User: The target is a pyridoxamine 5'-phosphate oxidase family protein from Desulfobulbaceae, with this sequence: MQLEQYFATTKGTGVFATCDGKGEVNTAIYGRPHVQSRDEVVFIMLDRRSHANLADNPHACYLFLEEGKAYQGVRLYLTFLDESTDQERIRAMSRRPKRPDEGEQERKFLVRFRVDKALNLLGGERKELE
The binder is a 70-residue minibinder, and its starting sequence is: QFPFLRSEADRELLRRVLAGRADIPQTELITLRMRALRASPSVTPQERRQIREAIYRVYETRWKLREAAQ

Modelled complex:
């Protein structure tokens, strides 16, 4: 599966799952990532619970449900790699208007992940990354 | 120096991060984030900010180097 083309041509809703160092799970709504390579993706994150959890635990899971199709989509298993607070770069990459709950001066982060594996939502079939 | 870290290896890693070294392995950076920022109750708010910003600088440098290599 080619993630760049998939996310460029497929609309849907994403849920980002993270866990702190004590095992407490958190989920939040996140739009489609920016694909950097075959197995690397970038999310723009506010400094909230999901971002804070990555300081404890570098593992995350992104569940993406395709619009208009029951149970269709992918699940990406992710490992945190690095991040950037370069606001010019963040502004240039942003595709969306501000969220309703976003503070005007709230700090944003570009957060890069390795995609360790991808599964179909339906049936859990593993997708090979290309 | 840095008594809130339990090992000399971790203290030396933090010194390298605070000095702005860009040659720190990813696994060591992840470990330092977990140990210095979350697991150490004796870290002062000022020390937490200093450590957090130093780690951001290391990641920013690595991000720029990766971009230049593409």
């Amino acid at each position: 599966m080619q993630l760049e083309q998939y996310f460029a041509t497929t609309k849907g809703t994403g849920v980002f799952a993270t866990c702190d160092g004590k095992g407490e799970v958190n989920t939040a709504i996140y739009g489609r990532p920016h694909v950097q390579s075959r197995d690397e993706v970038v999310f723009i994150m506010l400094d909230r619970r999901s971002h804070a959890n990555l300081a404890d635990n570098p593992h995350a899971c992104y569940l993406f449900l395709e619009e208009g199709k029951a149970y269709q989509g992918v699940r990406l298993y992710l490992t945190f790699l690095d991040e950037s607070t370069d606001q010019e770069r963040i502004r240039a990459m942003s595709r969306r208007p501000k969220r309703p709950d976003e503070g005007e001066q709230e700090r944003k982060f570009l957060v890069r992940f390795r995609v360790d594996k991808a599964l179909n939502l339906l049936g859990g079939e593993r997708k090979e990354l290309e | 120096q840095f008594p809130f870290l339990r090992s000399e290896a971790d203290r030396e890693l933090l010194r390298r991060v605070l000095a702005g070294r860009a040659d720190i392995p990813q696994t060591e950076l992840i470990t330092l984030r977990m140990r210095a920022l979350r697991a150490s109750p004796s870290v002062t708010p000022q020390e937490r900010r200093q450590i957090r910003e130093a780690i951001y600088r290391v990641y920013e440098t690595r991000w720029k180097l990766r971009e230049a290599a593409q």
Which part of the target is the site, and what can be said about the starting pose?

Expert: The site combines a target helix (His51, Ala52, Leu54, Ala55, Asp56), the loop after it (Asn57, Pro58), a strand running from Phe80 to Ser84, and the loop residues Thr85 and Asp86. Arg89, Leu110 and Arg112 lie nearby. It is a mixed surface: acidic at Asp56, Asp82, Glu83 and Asp86, basic at Arg89 and Arg112, greasy at Phe80 and Leu110. Everything said here about structure and binding comes from computational prediction, not from measurement. For the starting binder, the prediction doesn't settle on a reliable placement, so its contacts can't be read. Each variant is made from the template, meaning the best design so far, and replaces it only if predicted to bind better.

User: Start with binder helix 3, where Glu60 and Thr61 are neighbours. Rate E60D/T61I: helps, hurts, or neutral?

Expert: Neutral, by prediction; the template stays as it is. The first mutation keeps the negative charge on a shorter side chain, and the second swaps a small polar residue for a greasy one. Neither the template nor the variant has a dependable pose, so there are no contacts to explain the result, and the two mutations can't be judged separately.

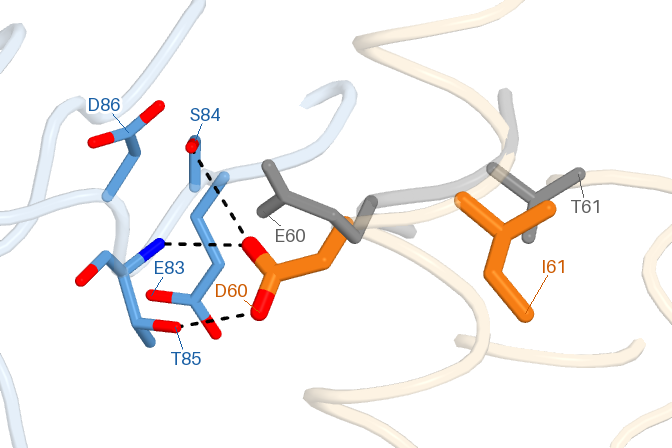
Close-up of E60D/T61I near target residues Glu83, Ser84, Thr85 and Asp86, with the old side chains in gray, the new ones in orange and the target's residues in blue. The close-ups each come from a single predicted structure, whose polar contacts are dashed; only those that persist from model to model count as bonds in the text.

User: Trp63 is also on helix 3. Would the W63N variant bind the target less well than the template?

Expert: Yes, less well, according to the prediction, so Trp63 stays. The mutation replaces a large aromatic side chain with a small polar one. With no reliable pose before or after, the lost contacts can't be named. A tentative inference is that the binder misses the broad, greasy surface of the tryptophan.

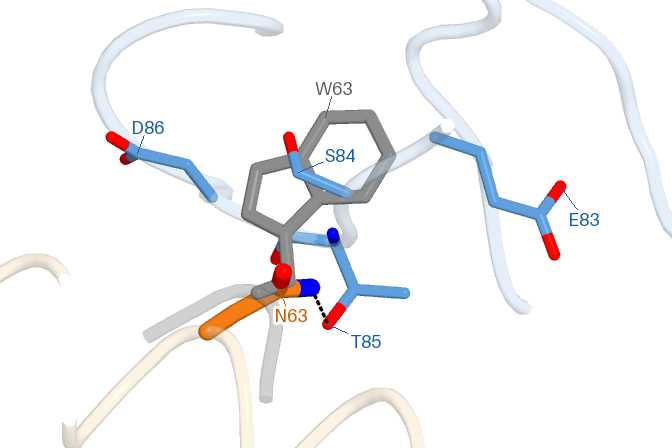
Close-up of W63N, with the old binder laid onto the new pose, near target residues Glu83, Ser84, Thr85 and Asp86.

User: Back to binder residue 60, this time with an aromatic. Would E60F make the binder better?

Expert: Probably not; it is predicted to look worse, and Glu60 is kept. Phenylalanine is bulkier than glutamate and has no charge or hydrogen-bonding group. Losing that polar character may be the problem, but this is only an inference, because again neither design has a pose clear enough to show what residue 60 touches.

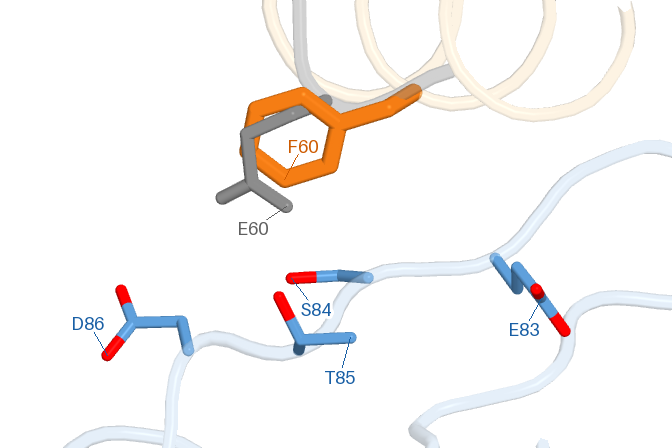
Close-up of E60F near target residues Glu83, Ser84, Thr85 and Asp86.

User: Next, two more helix 3 positions change together: Tyr59 loses its hydroxyl and Arg62 becomes leucine. Does the Y59F/R62L variant represent an improvement in binding to the target?

Expert: Yes, a predicted improvement, and both mutations are carried into the template. Contacts can now be read: Phe59 lies against the target's Asp82, while Leu62 has no lasting contact with the target. Since the earlier pose is unclear, the contacts don't say why the pair helps, or which of the two mutations matters more.

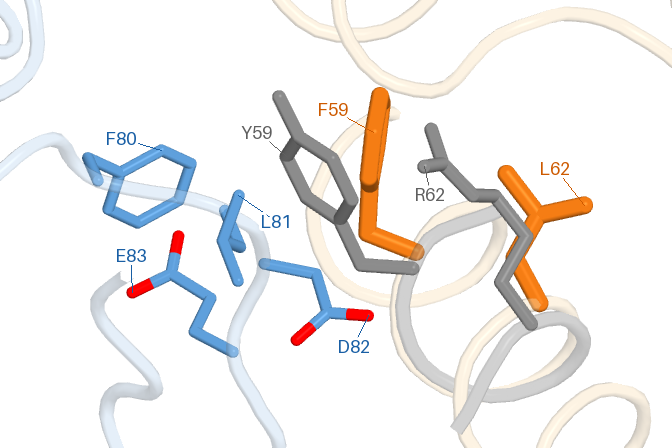
Close-up of Y59F/R62L near target residues Phe80, Leu81, Asp82 and Glu83.

User: In this new template, Arg38 on helix 2 forms a salt bridge with the target's Asp56 and hydrogen-bonds to that residue's backbone. What would you expect R38A to do to the strength of binding, if anything?

Expert: Probably weaken it, and by a large margin; Arg38 stays for now. Alanine has neither the charge nor the length to replace those contacts with Asp56, and the variant no longer has a dependable pose. The likely reason, by inference, is the loss of a positive charge paired with an acidic target residue.

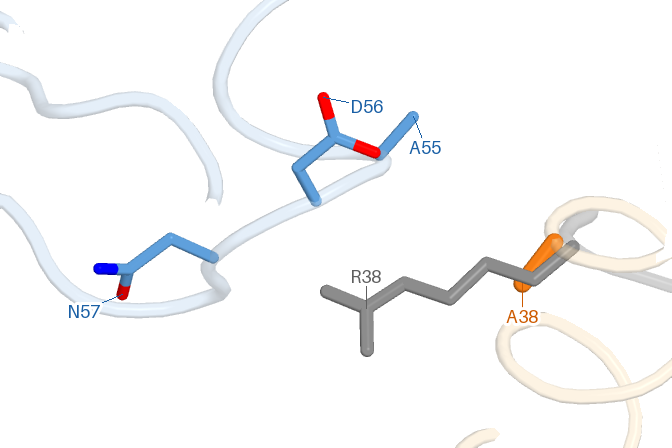
Close-up of R38A, with the variant laid onto the earlier design's pose, near target residues Ala55, Asp56 and Asn57.

User: Now an acidic residue. Glu67, on helix 3, forms a salt bridge with the target's Arg89. Characterise the binding outcome of E67M.

Expert: Severely impaired binding, as predicted, so Glu67 stays. Methionine is similar in length but uncharged, so it can't pair with Arg89, and the placement of the binder becomes unreliable. The inference is that this position needs its negative charge more than it needs a greasy side chain of similar reach.

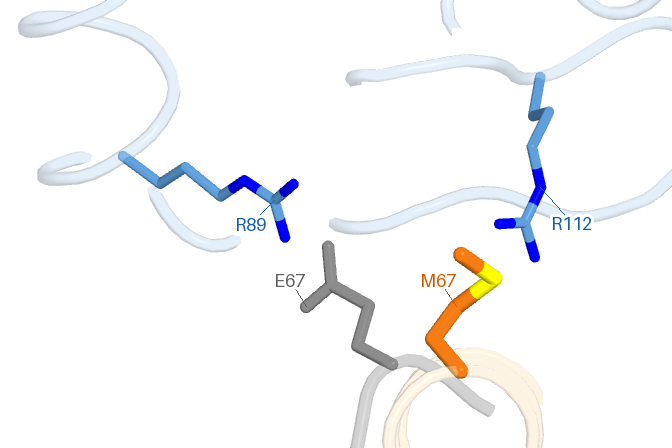
Close-up of E67M, with the variant laid onto the earlier design's pose, near target residues Arg89 and Arg112.

User: Ile55 on helix 3 has no lasting contact with the target. Rate I55L: helps, hurts, or neutral?

Expert: It helps, by prediction, and Leu55 joins the template. The new leucine doesn't touch the target steadily either. The one gain appears elsewhere, where the binder's Arg66 now lies against the target's Asp82. The contacts don't show how a swap between two greasy residues of equal size brings that about.

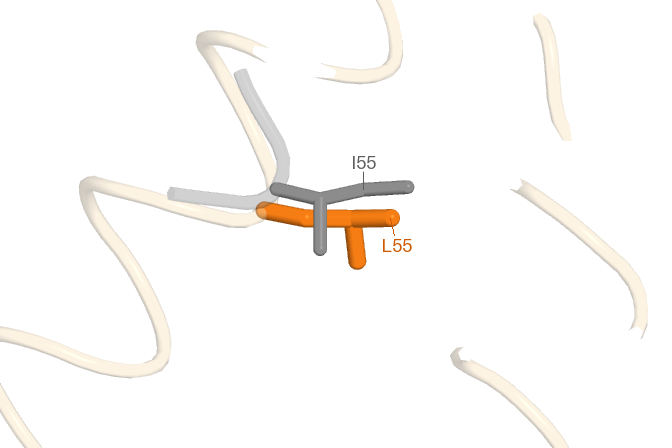
Close-up of I55L, with no target residue close enough to be drawn.

User: Two helix 3 residues with target contacts change next. Tyr56 rests against the target's Thr85, Arg107 and Phe109, and Arg66 touches Asp82 and forms a salt bridge with it. Would the Y56A/R66L variant bind the target less well than the template?

Expert: Yes, far less well, in the prediction, and neither mutation is kept. Alanine gives up the tyrosine's aromatic surface, and leucine gives up the charge facing Asp82. The binder no longer settles into a trustworthy pose. Either loss could plausibly contribute, but this variant can't divide the blame.

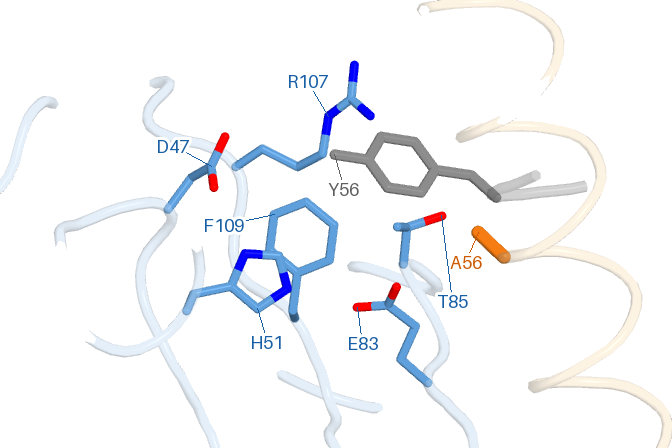
Close-up of Y56A, with the variant laid onto the earlier design's pose, near target residues Asp47, His51, Glu83, Thr85, Arg107 and Phe109.

User: Return to helix 2. In the current template, Arg38 no longer holds Asp56 and has no steady contact with the target. Would R38A make the binder better?

Expert: Probably, yes, and Ala38 enters the template. The same mutation was predicted to be very damaging earlier, when Arg38 was paired with Asp56; here there is no such pairing to lose. The predicted pose shifts. The binder's Arg35 now hydrogen-bonds to the backbone of the target's Leu54 and Ala55 and rests against Pro58, while Gln26 loses a hydrogen bond to the backbone of Leu81 and Ile30 moves off Phe80 and Leu81. The new Arg35 contacts may outweigh the lost ones, though that is an inference.

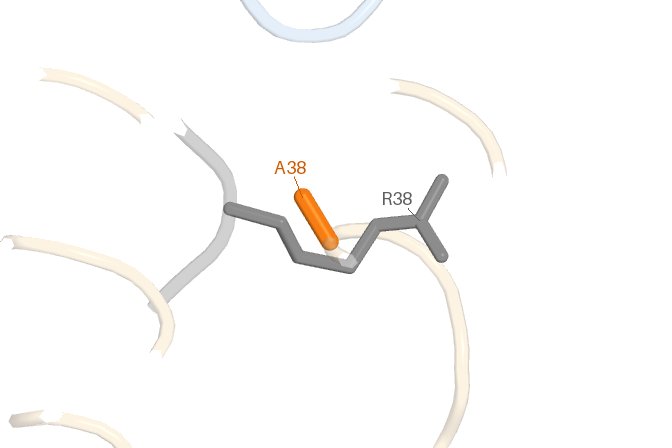
Close-up of R38A in the later template, with no target residue close enough to be drawn.

User: In this shifted pose, Tyr56 on helix 3 lies against the target's His51 and Ala55. Does the Y56R variant represent an improvement in binding to the target?

Expert: Yes, a predicted improvement, and Arg56 is carried forward. It still touches His51, and now also hydrogen-bonds to that residue's side chain and backbone. It lies against Glu83 and forms a salt bridge with it. The contact with Ala55 goes, as does one between the binder's Arg52 and Ala55. The inferred reason is charge: a positive side chain suits a spot beside an acidic residue.

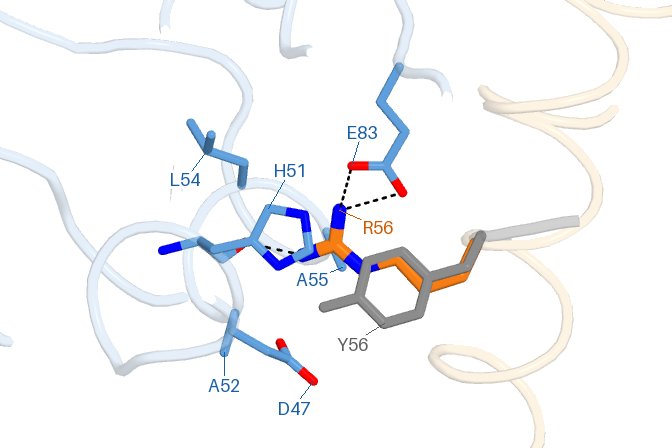
Close-up of Y56R near target residues Asp47, His51, Ala52, Leu54, Ala55 and Glu83.

User: Phe59 now lies against the target's Ala55, Phe80 and Glu83. What would you expect F59Y, which puts the hydroxyl back, to do to the strength of binding, if anything?

Expert: Probably weaken it, so Phe59 stays. Tyr59 keeps Phe80 and Glu83 and gains Asp82, but leaves Ala55. The neighbours change too: Arg35 loses its hydrogen bond to the backbone of Ala55, and Arg56 loses both of its hydrogen bonds to His51 and ends up near the target's Arg107, a like charge. By inference, the added polar group fits poorly where the ring meets greasy residues.

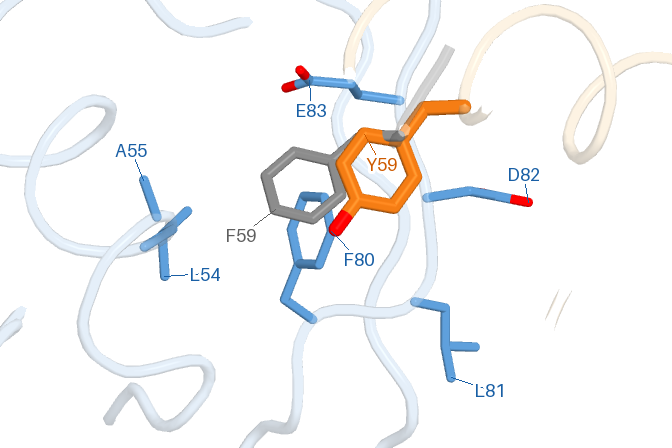
Close-up of F59Y near target residues Leu54, Ala55, Phe80, Leu81, Asp82 and Glu83.

User: Consider Arg52, which forms a salt bridge with the target's Asp56, together with Leu62, which now rests against Asp82. Both are on helix 3. Characterise the binding outcome of R52K/L62M.

Expert: Severely impaired binding, by prediction; the template is unchanged. Met62 still touches Asp82, but Lys52 has no steady contact with the target, so the salt bridge to Asp56 is gone. Lysine is also positive, so charge alone doesn't explain that loss. The missing salt bridge is the visible change, yet the two mutations aren't tested apart.

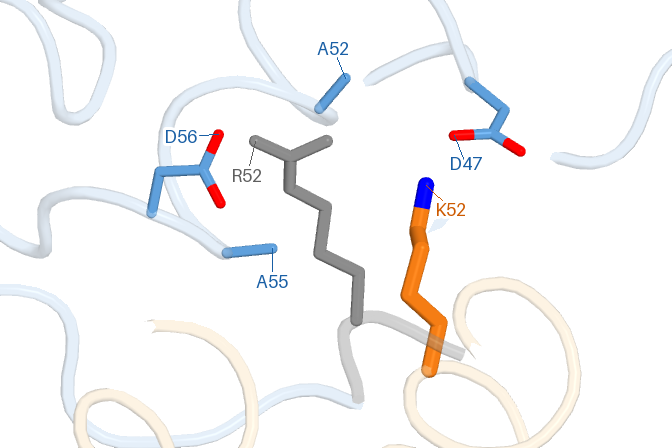
Close-up of R52K near target residues Asp47, Ala52, Ala55 and Asp56.

User: Leu62 also changes in the next variant, this time with Arg66, which forms a salt bridge with the target's Asp82 and hydrogen-bonds to the backbone of Leu81. Rate L62F/R66D: helps, hurts, or neutral?

Expert: It hurts, and the predicted drop is large, so both original residues stay. The variant has no dependable pose. Aspartate at 66 would put a negative charge where a positive one had paired with Asp82, and repulsion between like charges is a reasonable inference. The larger ring at 62 may also contribute; the pair leaves that open.

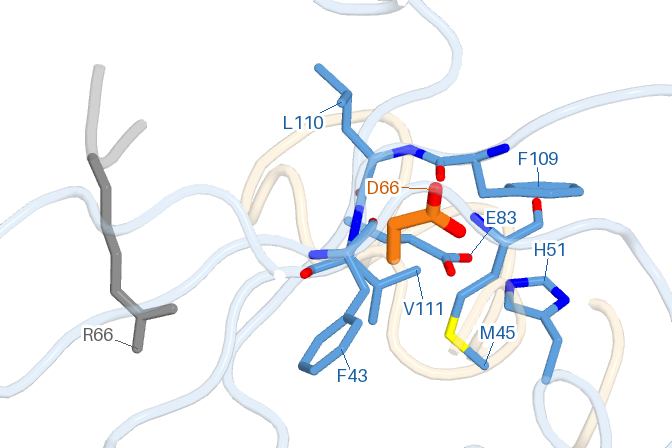
Close-up of R66D, with the variant laid onto the earlier design's pose, near target residues Phe43, Met45, His51, Glu83, Phe109, Leu110 and Val111.

User: Now that the pose is readable, Glu60 is seen against the target's Ser84 and Thr85, with hydrogen bonds to the side chain and backbone of Thr85. Would the E60D variant bind the target less well than the template?

Expert: Yes, far less well, as predicted, and Glu60 is kept. Asp60 retains both hydrogen bonds to Thr85 but no longer lies against Ser84 and Thr85. Arg56 also lets go of His51 and forms a salt bridge with the target's Asp47 instead. The inference is that size matters here: aspartate has the right charge but a shorter side chain.

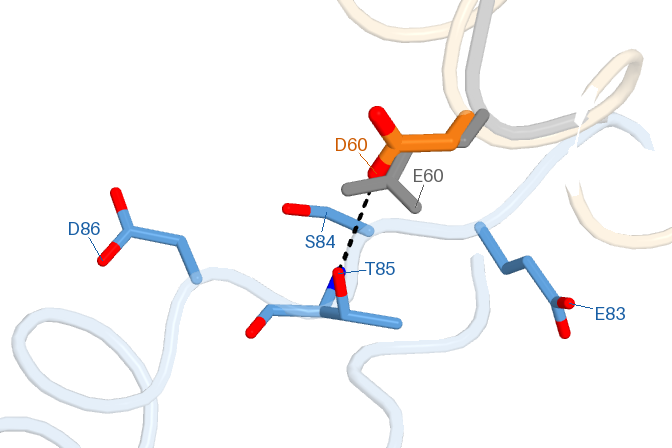
Close-up of E60D near target residues Glu83, Ser84, Thr85 and Asp86.

User: Phe59 has an acidic neighbour in the target's Glu83, as well as Ala55 and Phe80. Would F59R make the binder better?

Expert: Probably not; it looks far worse in the prediction, and Phe59 remains. The binder loses its reliable placement, so no new partner for Arg59 can be named. Despite the nearby acid, a charged side chain seems a poor substitute for an aromatic ring against Ala55 and Phe80, which is an inference from polarity.

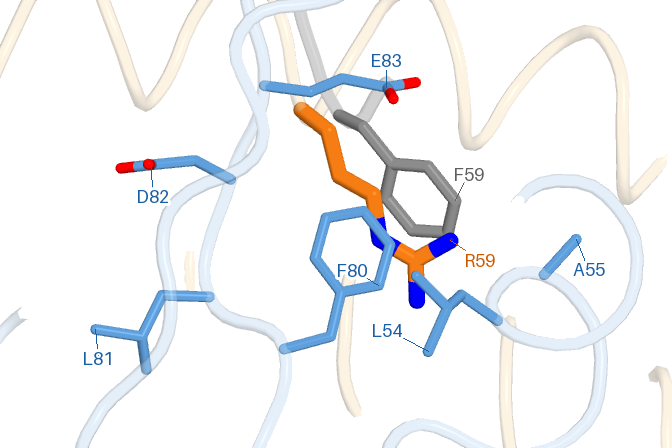
Close-up of F59R near target residues Leu54, Ala55, Phe80, Leu81, Asp82 and Glu83.

User: Suppose residue 56 goes back to tyrosine while Glu60 is shortened again. Does the R56Y/E60D variant represent an improvement in binding to the target?

Expert: No, a large regression, by prediction, and the template keeps Arg56 and Glu60. Tyr56 touches His51, Arg107 and Phe109 but gives up the salt bridge with Glu83 and the hydrogen bonds to His51. Asp60 still hydrogen-bonds to Thr85, and now to Ser84. Elsewhere, Glu53 gains a salt bridge with Arg107, while Glu67 loses one with Arg112. E60D alone is already predicted to be very harmful, so the share due to R56Y is unclear.

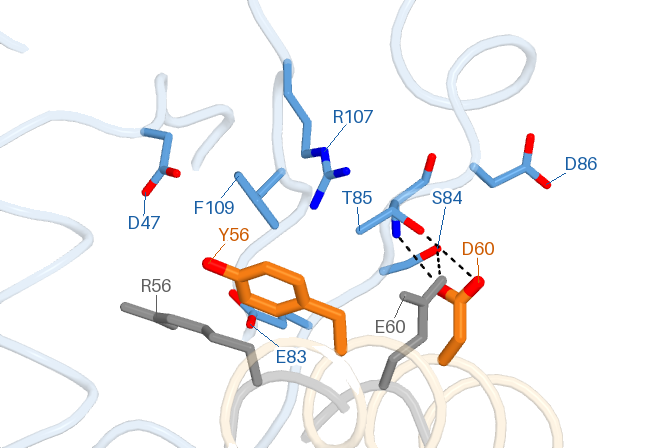
Close-up of R56Y/E60D near target residues Asp47, Glu83, Ser84, Thr85, Asp86, Arg107 and Phe109.

User: Take Arg66 by itself, with its salt bridge to Asp82 and hydrogen bond to the backbone of Leu81. What would you expect R66L to do to the strength of binding, if anything?

Expert: Probably weaken it greatly, so Arg66 stays. Leucine can form neither the salt bridge nor the hydrogen bond, and the pose becomes unreliable. Here the mutation stands alone, so the predicted loss belongs to residue 66. The inference is that a greasy side chain can't replace a positive one beside Asp82.

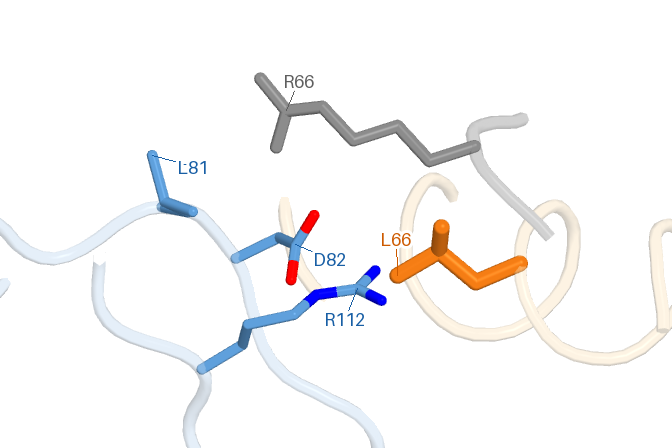
Close-up of R66L, with the variant laid onto the earlier design's pose, near target residues Leu81, Asp82 and Arg112.

User: Which design stands as the best overall, and how does it differ from the start?

Expert: It is the template that carries R38A, I55L, Y56R, Y59F and R62L. It is predicted to bind far better than the starting design, and its modelled interface is now well defined. Its sequence is: QFPFLRSEADRELLRRVLAGRADIPQTELITLRMRALAASPSVTPQERRQIREALRRVFETLWKLREAAQ

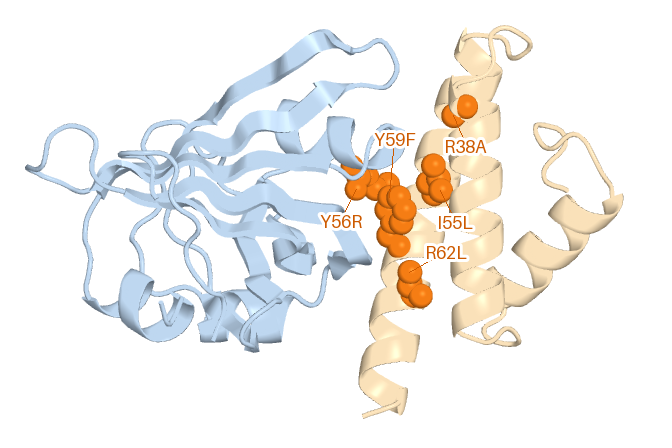
The whole final complex, with the target in pale blue, the binder in pale orange and the side chains that differ from the start as orange spheres.

User: What does this target want from a binder, then?

Expert: The predictions favor a helix 3 that matches the target's charges and keeps an aromatic core. Arginine suits position 66, beside Asp82, and position 56, beside Glu83 and His51. Arg52 pairs with Asp56, and lysine looks like a poor substitute, although it is tested only alongside L62M. Glu67 answers Arg89 and Arg112, and its charge appears essential.

Position 60 favors the full length of glutamate against Ser84 and Thr85. Shortening it looks costly once the pose is defined, though E60D with T61I makes no difference in the starting design. Position 59 wants phenylalanine against Ala55 and Phe80; tyrosine looks worse and arginine much worse. Trp63 spans Asp82, Glu83, Ser84, Leu110 and Arg112 in the final model, and asparagine there is unfavorable in the starting design. Leu62 touches Asp82, but its alternatives are tested only in pairs, so its own needs remain uncertain.

On helix 2, Arg35 reaches the backbone of Leu54 and Ala55 and touches Pro58, though no mutation tests it. Arg38 shows that a residue's value depends on the pose: removing it looks harmful while it holds Asp56 and helpful once it doesn't. Leu55 helps without touching the target, for reasons the contacts don't reveal.

What to avoid, on these predictions, is giving up the charges at 66 and 67, placing an acid at 66 facing Asp82, shortening Glu60, or putting a polar or charged group on the ring position at 59.